# Refining a minibinder against a YhcH/YjgK/YiaL family protein

How can a small helical protein grip a surface that mixes aromatic rings with exposed charges? Rings offer packing, but charged and polar groups give up water reluctantly and need well-placed partners in return. This site, on the strands and loops of a YhcH/YjgK/YiaL family protein from Eubacteriales, poses both problems.

Target sequence, possibly a single domain: MIYTDMEHLGRYRGITPALDTAIAYLLEHGLEGLTSGRNEVDGENVYINRFAYTTMPEAETAFEAHRLYADIHLLAEGEEYIGITPMERMTITGEDPATDGIDCTGETEALFPMEPGKVLIAFPEDAHRVKINRGGPCHVEKAVVKVRV

Starting binder: LYRELYKILYKGMSKEDLKEFLKELGEAMQEIDAGNREEAREEFIEYLRELAAREKNPEVIAALQELVRLFSESPYGMDNFSSEVYQHLPPGYF

Backbone model:
């Protein structure tokens, strides 16, 4: 996993072509012009899901992971924690290949504070749980860049 | 709650109906973003009723009816539901 910010995101160029495409998009456009739902960047290699939610207590959130895509998590508004635990410590409870989804359970190993300007990249080896309260229920405007691995 | 309702729809609806549902949800959320929340919510609720009336799968019907109830009771229910939908969009579906 990578926990960074928009100022330093360019440091992670050169890992894969799809990640380079995602980073270049974010450095040029930020989150401007994104609409609710799927936003196109580069076909199935890179796209952005835009949505909103209210945060909740950690115990009410669930872990998930993905096989085909890495996630780049960014907030346009609000605050949350994202919990990260290596998949090797998780118990898989379900899979849905059509959504590239893995449901899993386990203990939260680390909590990462998220706010506008922060960037978290979760790779397939990173189980993640989102929507976690930082200071209580908070409205979050979210973007998740899906990057084909 | 909303994630489970979405899973029922996703797994129980035909691919054609699911595509229509996602398109209608997207249009409704765009209207909400544009400041037309109450009209968009009422129109989407009516769409759900029509969809439930033509659906044959009892689990899907029950999930659609529950969404009608939840969205009728809360102006922001659609925001919470859409977050679960958009977090779990199929990569090759669009």
């Amino acid at each position: 996993m990578i926990y960074t910010d928009m100022e330093h995101l360019g440091r992670y160029r050169g890992i894969t072509p799809a990640l380079d495409t995602a980073i270049a998009y974010l450095l040029e456009h930020g989150l401007e012009g994104l609409t609710s739902g799927r936003n196109e960047v580069d076909g199935e290699n890179v796209y952005i899901n835009r949505f909103a939610y209210t945060t909740m207590p950690e115990a009410e959130t669930a872990f998930e992971a993905h096989r085909l895509y890495a996630d780049i998590h960014l907030l346009a508004e609000g605050e949350e924690y994202i919990g990260i635990t290596p998949m090797e410590r998780m118990t898989i409870t379900g899979e849905d290949p059509a959504t590239d989804g893995i449901d899993c359970t386990g203990e939260t190993e680390a909590l990462f504070p998220m706010e506008p300007g922060k960037v978290l990249i979760a790779f397939p080896e990173d189980a993640h749980r989102v929507k976690i309260n930082r200071g209580g229920p908070c409205h979050v405007e979210k973007a998740v860049v899906k990057v084909r691995v | 709650l909303y994630r489970e309702l979405y899973k029922i729809l996703y797994k129980g609806m035909s691919k054609e109906d699911l595509k229509e549902f996602l398109k209608e949800l997207g249009e409704a959320m765009q209207e909400i973003d544009a400041g037309n929340r109450e009209e968009a919510r009422e129109e989407f609720i009516e769409y759900l009723r029509e969809l439930a009336a033509r659906e044959k799968n009892p689990e899907v019907i029950a999930a659609l009816q529950e969404l009608v109830r939840l969205f009728s009771e809360s102006p922001y229910g659609m925001d919470n539901f859409s977050s679960e939908v958009y977090q779990h969009l199929p990569p090759g579906y669009f």

All structures and binding outcomes here are computed, not measured. Each variant is built on and compared with the parent, the best design so far. Replaced residues always belong to the binder, and the partners they touch to the target.

## 1. Y86H

Tyr86, in helix 5, packs against the target's Ser36, Gly37 and Phe51, and its backbone hydrogen-bonds to Asn49. The Y86H variant is predicted to engage the target less strongly than the parent. No reliable pose emerges; histidine's smaller, more polar ring may cover this patch poorly.

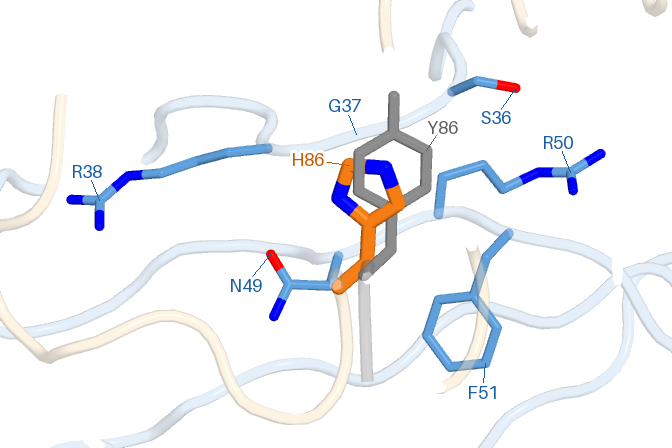
Y86H near target Ser36, Gly37 and Phe51, with the old side chain gray, the new one orange and target residues blue. The close-ups each come from a single predicted structure, whose polar contacts are dashed; a bond that most other predictions lack is treated as absent in the text.

## 2. S83W/Y86L

Both positions lie in helix 5, with Ser83 against the target's Tyr53 and Tyr86 against Ser36, Gly37 and Phe51. Next to the parent, S83W/Y86L is modelled to bind worse, and its placement is uncertain. Tryptophan could crowd the interface, or leucine could be a poor substitute for a flat ring.

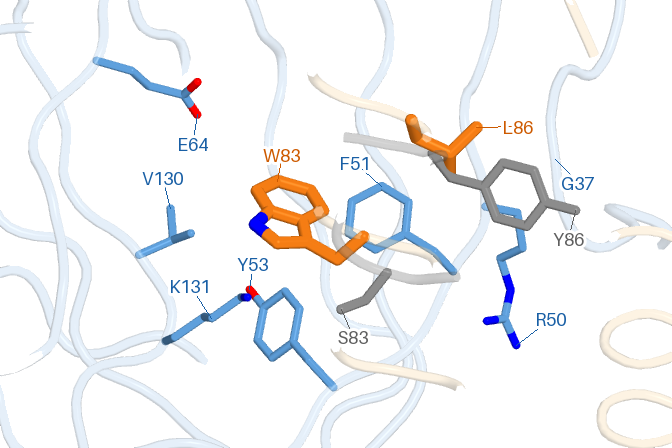
S83W/Y86L near target Phe51 and Tyr53.

## 3. K11H/L89M

Lys11, in helix 1, grazes the target's Asp96, while loop residue Leu89 brushes Arg38, Asn49 and Thr99. All told, K11H/L89M is predicted to bind more weakly. There is no dependable pose, and such faint original contacts do little to explain the loss.

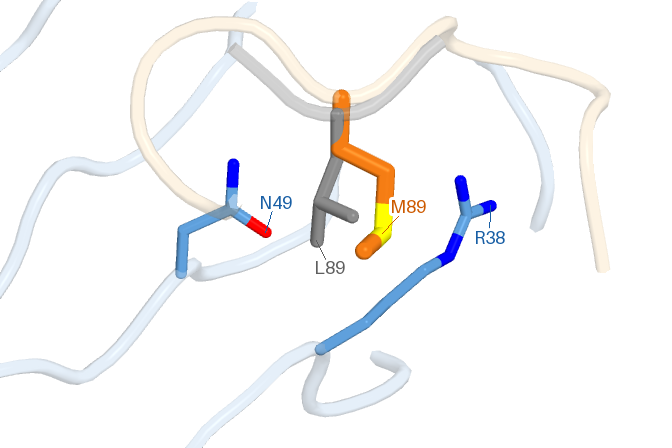
L89M near target Arg38 and Asn49.

## 4. E84R

Glu84, in helix 5, forms a salt bridge with the target's Lys131. The model suggests that E84R leaves affinity lower than before. The pose is unresolved, but reversing the charge plausibly turns attraction into repulsion.

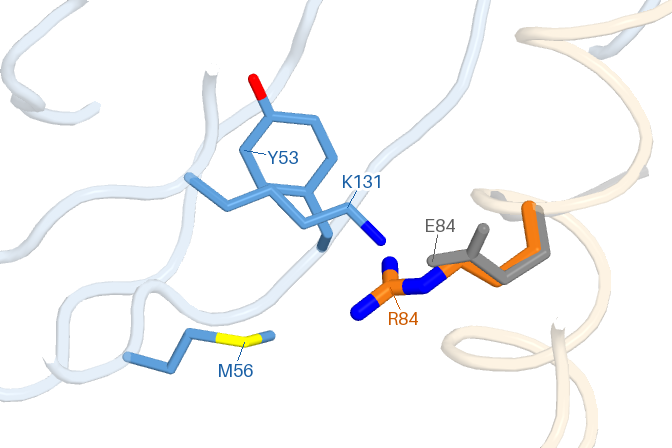
E84R, overlaid on the parent's pose, near target Tyr53 and Lys131.

## 5. E66R/F71L

Glu66 and Phe71 sit in helix 4, neither in steady contact with the target. For E66R/F71L, we'd expect stronger binding than the parent's. The new residues also stay off the interface, although the binder's Leu89 now packs against Arg38. The benefit may be indirect, through the binder's own packing or charge, and cannot be assigned to either replacement. Both carry forward.

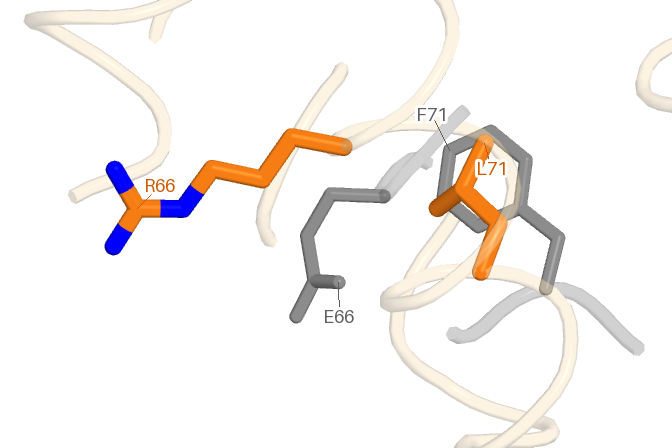
E66R/F71L, with no target residue close enough to draw.

## 6. R3A/M29F

Arg3, in helix 1, makes salt bridges to the target's Glu64 and Asp103; Met29, in helix 2, only skims Ser36. Against the parent, R3A/M29F likely loses on predicted binding. The model cannot place it reliably. Alanine cannot pair with the two acids, though the bulkier phenylalanine may also contribute.

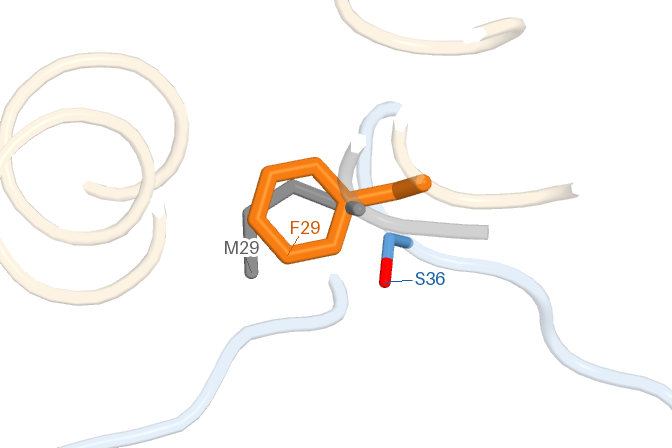
M29F near target Ser36.

## 7. N80D

Asn80, in helix 5, has no persistent target contact in the parent. The N80D variant is predicted to engage the target far less strongly. No trustworthy pose results, and the contacts do not explain why. An added charge near the interface might be costly to shield from water.

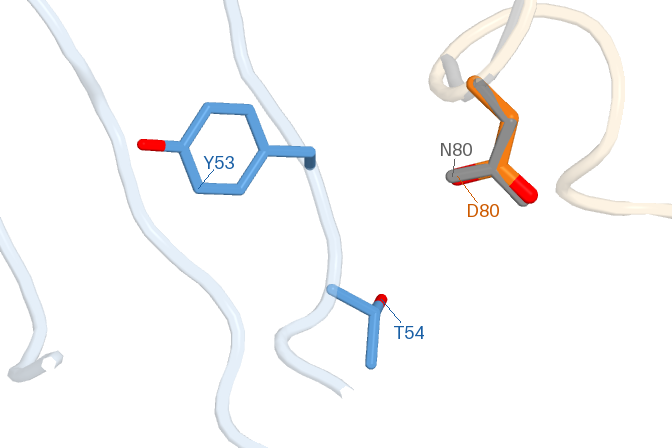
N80D, overlaid on the parent's pose, near target Tyr53 and Thr54.

## 8. R3V/K7R

In helix 1, Arg3 bridges the target's Glu64 and Asp103, while Lys7 lightly touches Asp96 and Asp103. Next to the parent, R3V/K7R is expected to bind worse, with its pose in doubt. If losing the Arg3 salt bridges is the cause, an arginine one turn along does not compensate.

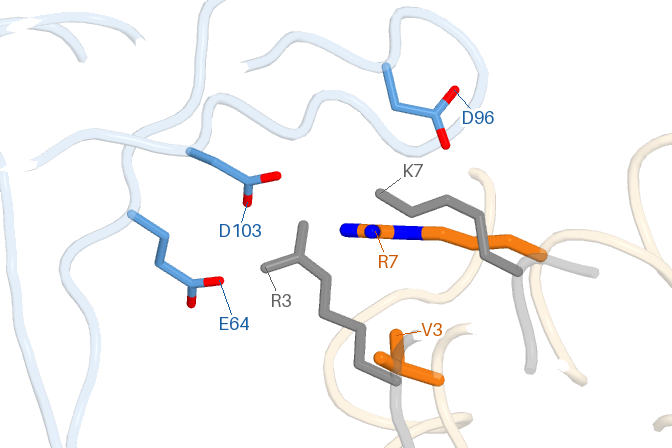
R3V/K7R near target Glu64, Asp96 and Asp103.

## 9. R3Q/N80Q

Arg3 pairs with the target's Glu64 and Asp103, whereas Asn80 has no regular partner. All told, R3Q/N80Q is predicted to bind much more weakly, and no convincing pose emerges. Glutamine lacks arginine's charge, but both replacements of Asn80 accompany large losses, so that position may itself be sensitive to size and chemistry.

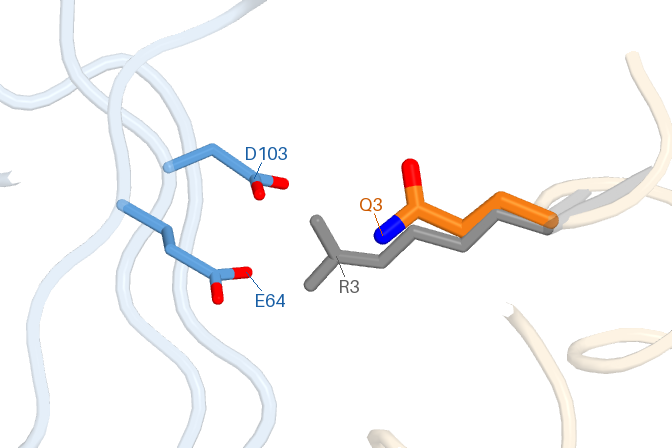
R3Q, overlaid on the parent's pose, near target Glu64 and Asp103.

## 10. P91L

Pro91, in the C-terminal loop, packs against the target's Tyr69 and Thr99, and its backbone hydrogen-bonds to Arg38. The model suggests that P91L leaves affinity far higher than before. Leu91 packs against Asp100 and makes a backbone-to-backbone hydrogen bond with Ala98, while the binder's Tyr10 gains packing against Asp96. Replacing proline frees the backbone and supplies an amide hydrogen, which probably helps the loop settle against the target. P91L joins the parent.

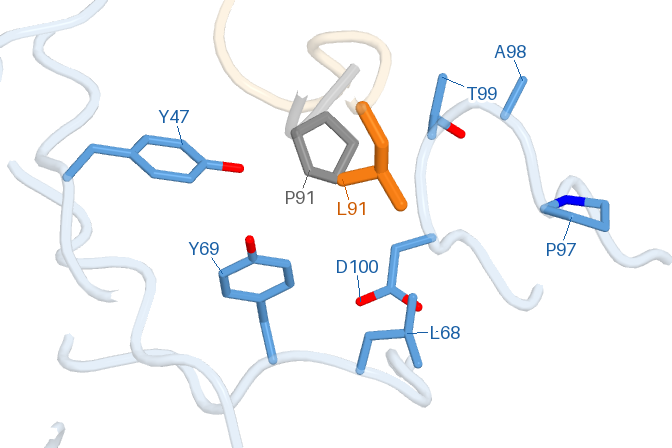
P91L near target Tyr69, Ala98, Thr99 and Asp100.

## 11. Y86N

Tyr86 still covers the target's Ser36, Gly37 and Phe51 and bonds through its backbone to Asn49. For Y86N, we'd expect much weaker binding than the parent's. Asn86 keeps the backbone bond and the Phe51 contact but loses Ser36 and Gly37. Together with the histidine and leucine variants, this suggests that the patch needs a large aromatic side chain.

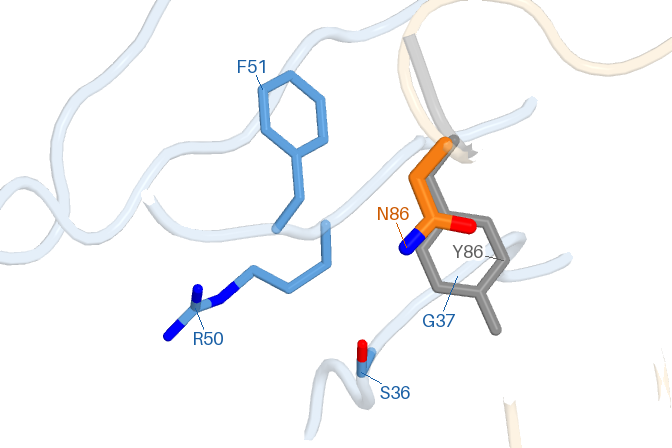
Y86N near target Ser36, Gly37 and Phe51.

## 12. L91E/F94D

Leu91 bonds to the backbone of the target's Ala98 and packs against Asp100; the terminal Phe94 rests on Arg38. Against the parent, L91E/F94D likely loses heavily on predicted binding. Glu91 keeps the backbone bond but not the packing, Asp94 finds no steady partner, and the binder's Leu89 leaves Arg38. New hydrogen bonds from the binder's Asn80 and Ser83 do not make up the difference. Glutamate may be unwelcome beside Asp100, though neither replacement is tested alone.

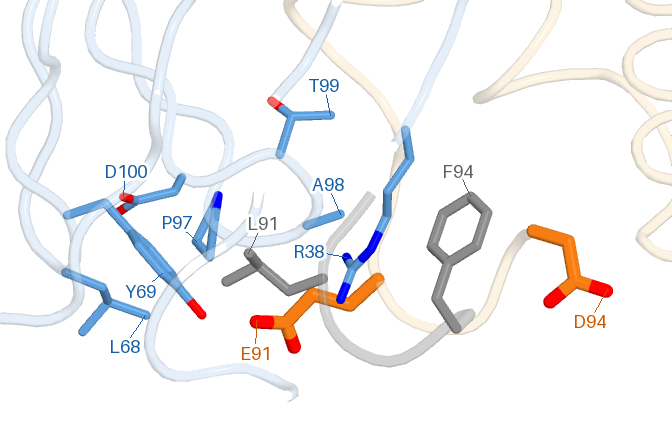
L91E/F94D near target Arg38, Ala98 and Asp100.

## 13. Y10R

Tyr10, in helix 1, hydrogen-bonds to the target's Asp96 and packs against it and Thr99. The Y10R variant is predicted to engage the target more strongly than the parent. Arg10 forms a salt bridge with Asp96 and keeps the Thr99 packing, so charge pairing probably explains the gain. Elsewhere, the binder's Asp79 packs against Ala52, Asn80 bonds to the Thr54 backbone and Ser83 bonds to Lys131, while Leu89 loses Arg38. Y10R is retained.

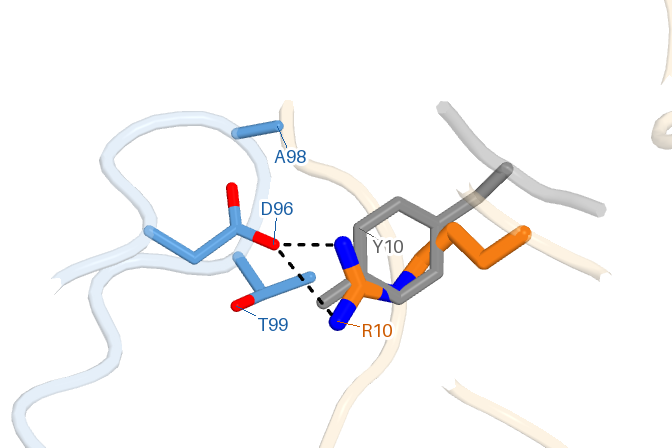
Y10R near target Asp96 and Thr99.

## 14. R10Y/D33L

Arg10 pairs with the target's Asp96 and rests on Thr99; Asp33, in helix 2, hydrogen-bonds to Ser36, including its backbone. Next to the parent, R10Y/D33L is modelled to bind far worse. Tyr10 trades the salt bridge for its former hydrogen bond, and Leu33 merely grazes Ser36. The binder's Gln30 gains packing on Thr35, while Leu91 loses Thr99. Undoing Y10R probably costs something, and leucine's inability to make side-chain hydrogen bonds may add to it.

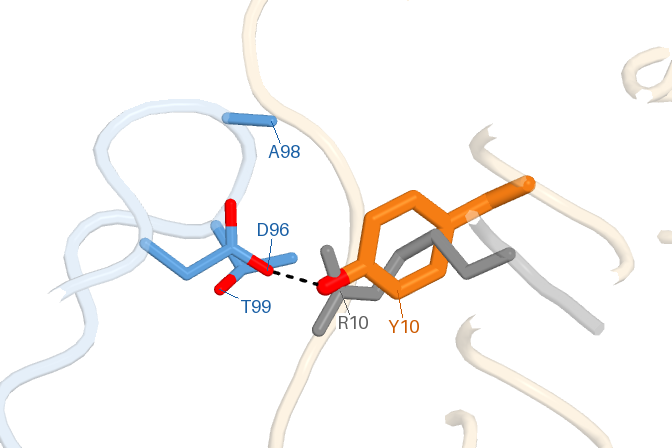
R10Y near target Asp96 and Thr99.

## 15. S74D/F94Q

Loop residue Ser74 has no lasting target contact, and Phe94 packs against the target's Arg38. All told, S74D/F94Q is predicted to bind more strongly. Asp74 remains off the interface and Gln94 only brushes Glu44, but the binder's Leu91 now packs against Tyr69 and its Tyr93 backbone hydrogen-bonds to Arg38. The tail may seat better, although the credit cannot be divided. Both replacements carry forward.

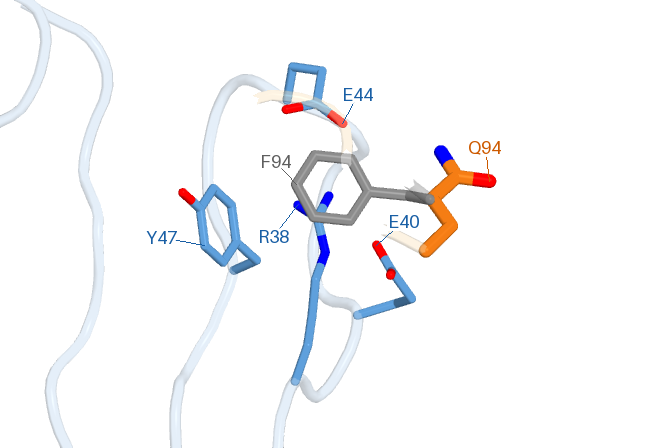
F94Q near target Arg38 and Glu44.

## 16. E84D

Glu84 still forms its salt bridge with the target's Lys131. The model suggests that E84D leaves affinity lower than before. Asp84 keeps the bridge, but the binder's Ser83 loses its hydrogen bond to that lysine. The shorter acid probably holds Lys131 in a less useful position, so the parent stays.

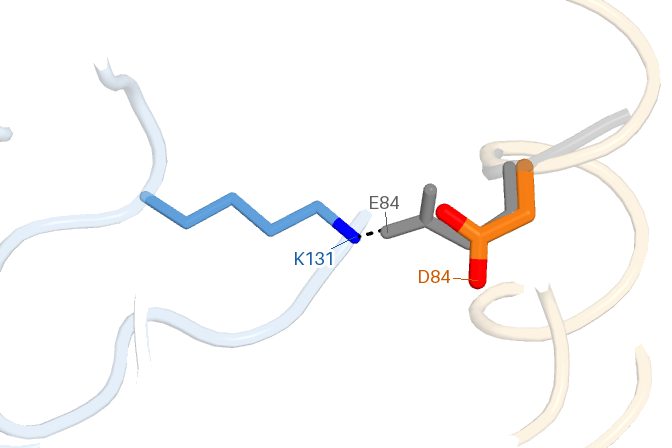
E84D near target Lys131.

## The final design and what the target wants

The best design is variant 15, carrying Y10R/E66R/F71L/S74D/P91L/F94Q. It is predicted to bind far better than the starting binder, with a confidently modelled interface.

Final binder: LYRELYKILRKGMSKEDLKEFLKELGEAMQEIDAGNREEAREEFIEYLRELAAREKNPEVIAALQRLVRLLSEDPYGMDNFSSEVYQHLPLGYQ

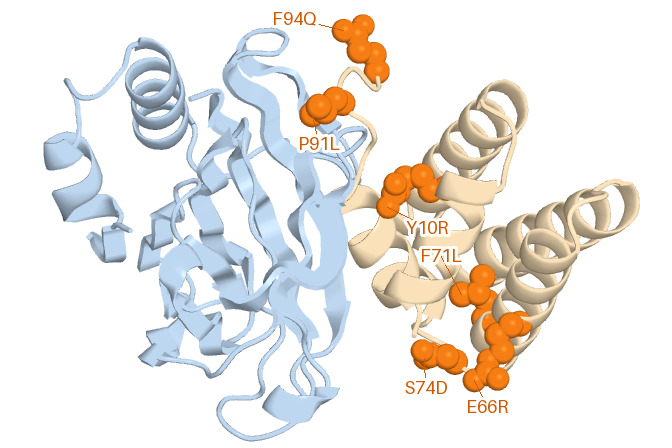
The final complex, with the target pale blue, the binder pale orange and side chains that differ from the start as orange spheres.

The predictions favor positive charges on helix 1, with Arg3, Lys7 and Arg10 facing the target's Glu64, Asp96 and Asp103. On helix 5, they favor Tyr86 across the target's Ser36, Gly37 and Phe51, and glutamate at 84, sharing Lys131 with a small, polar Ser83. Asn80 and Asp33 appear worth keeping for their hydrogen bonds to the target's Thr54 and Ser36. In the tail, leucine at 91 offers both nonpolar packing and a backbone bond to the target's Ala98, while position 94 need not be aromatic.

The predictions disfavor shrinking Tyr86, reversing or shortening Glu84, changing Asn80 to aspartate and restoring proline at 91. Removing Arg3's charge, making position 33 nonpolar and putting an acid at 91 also look risky, though each was tried only alongside another replacement.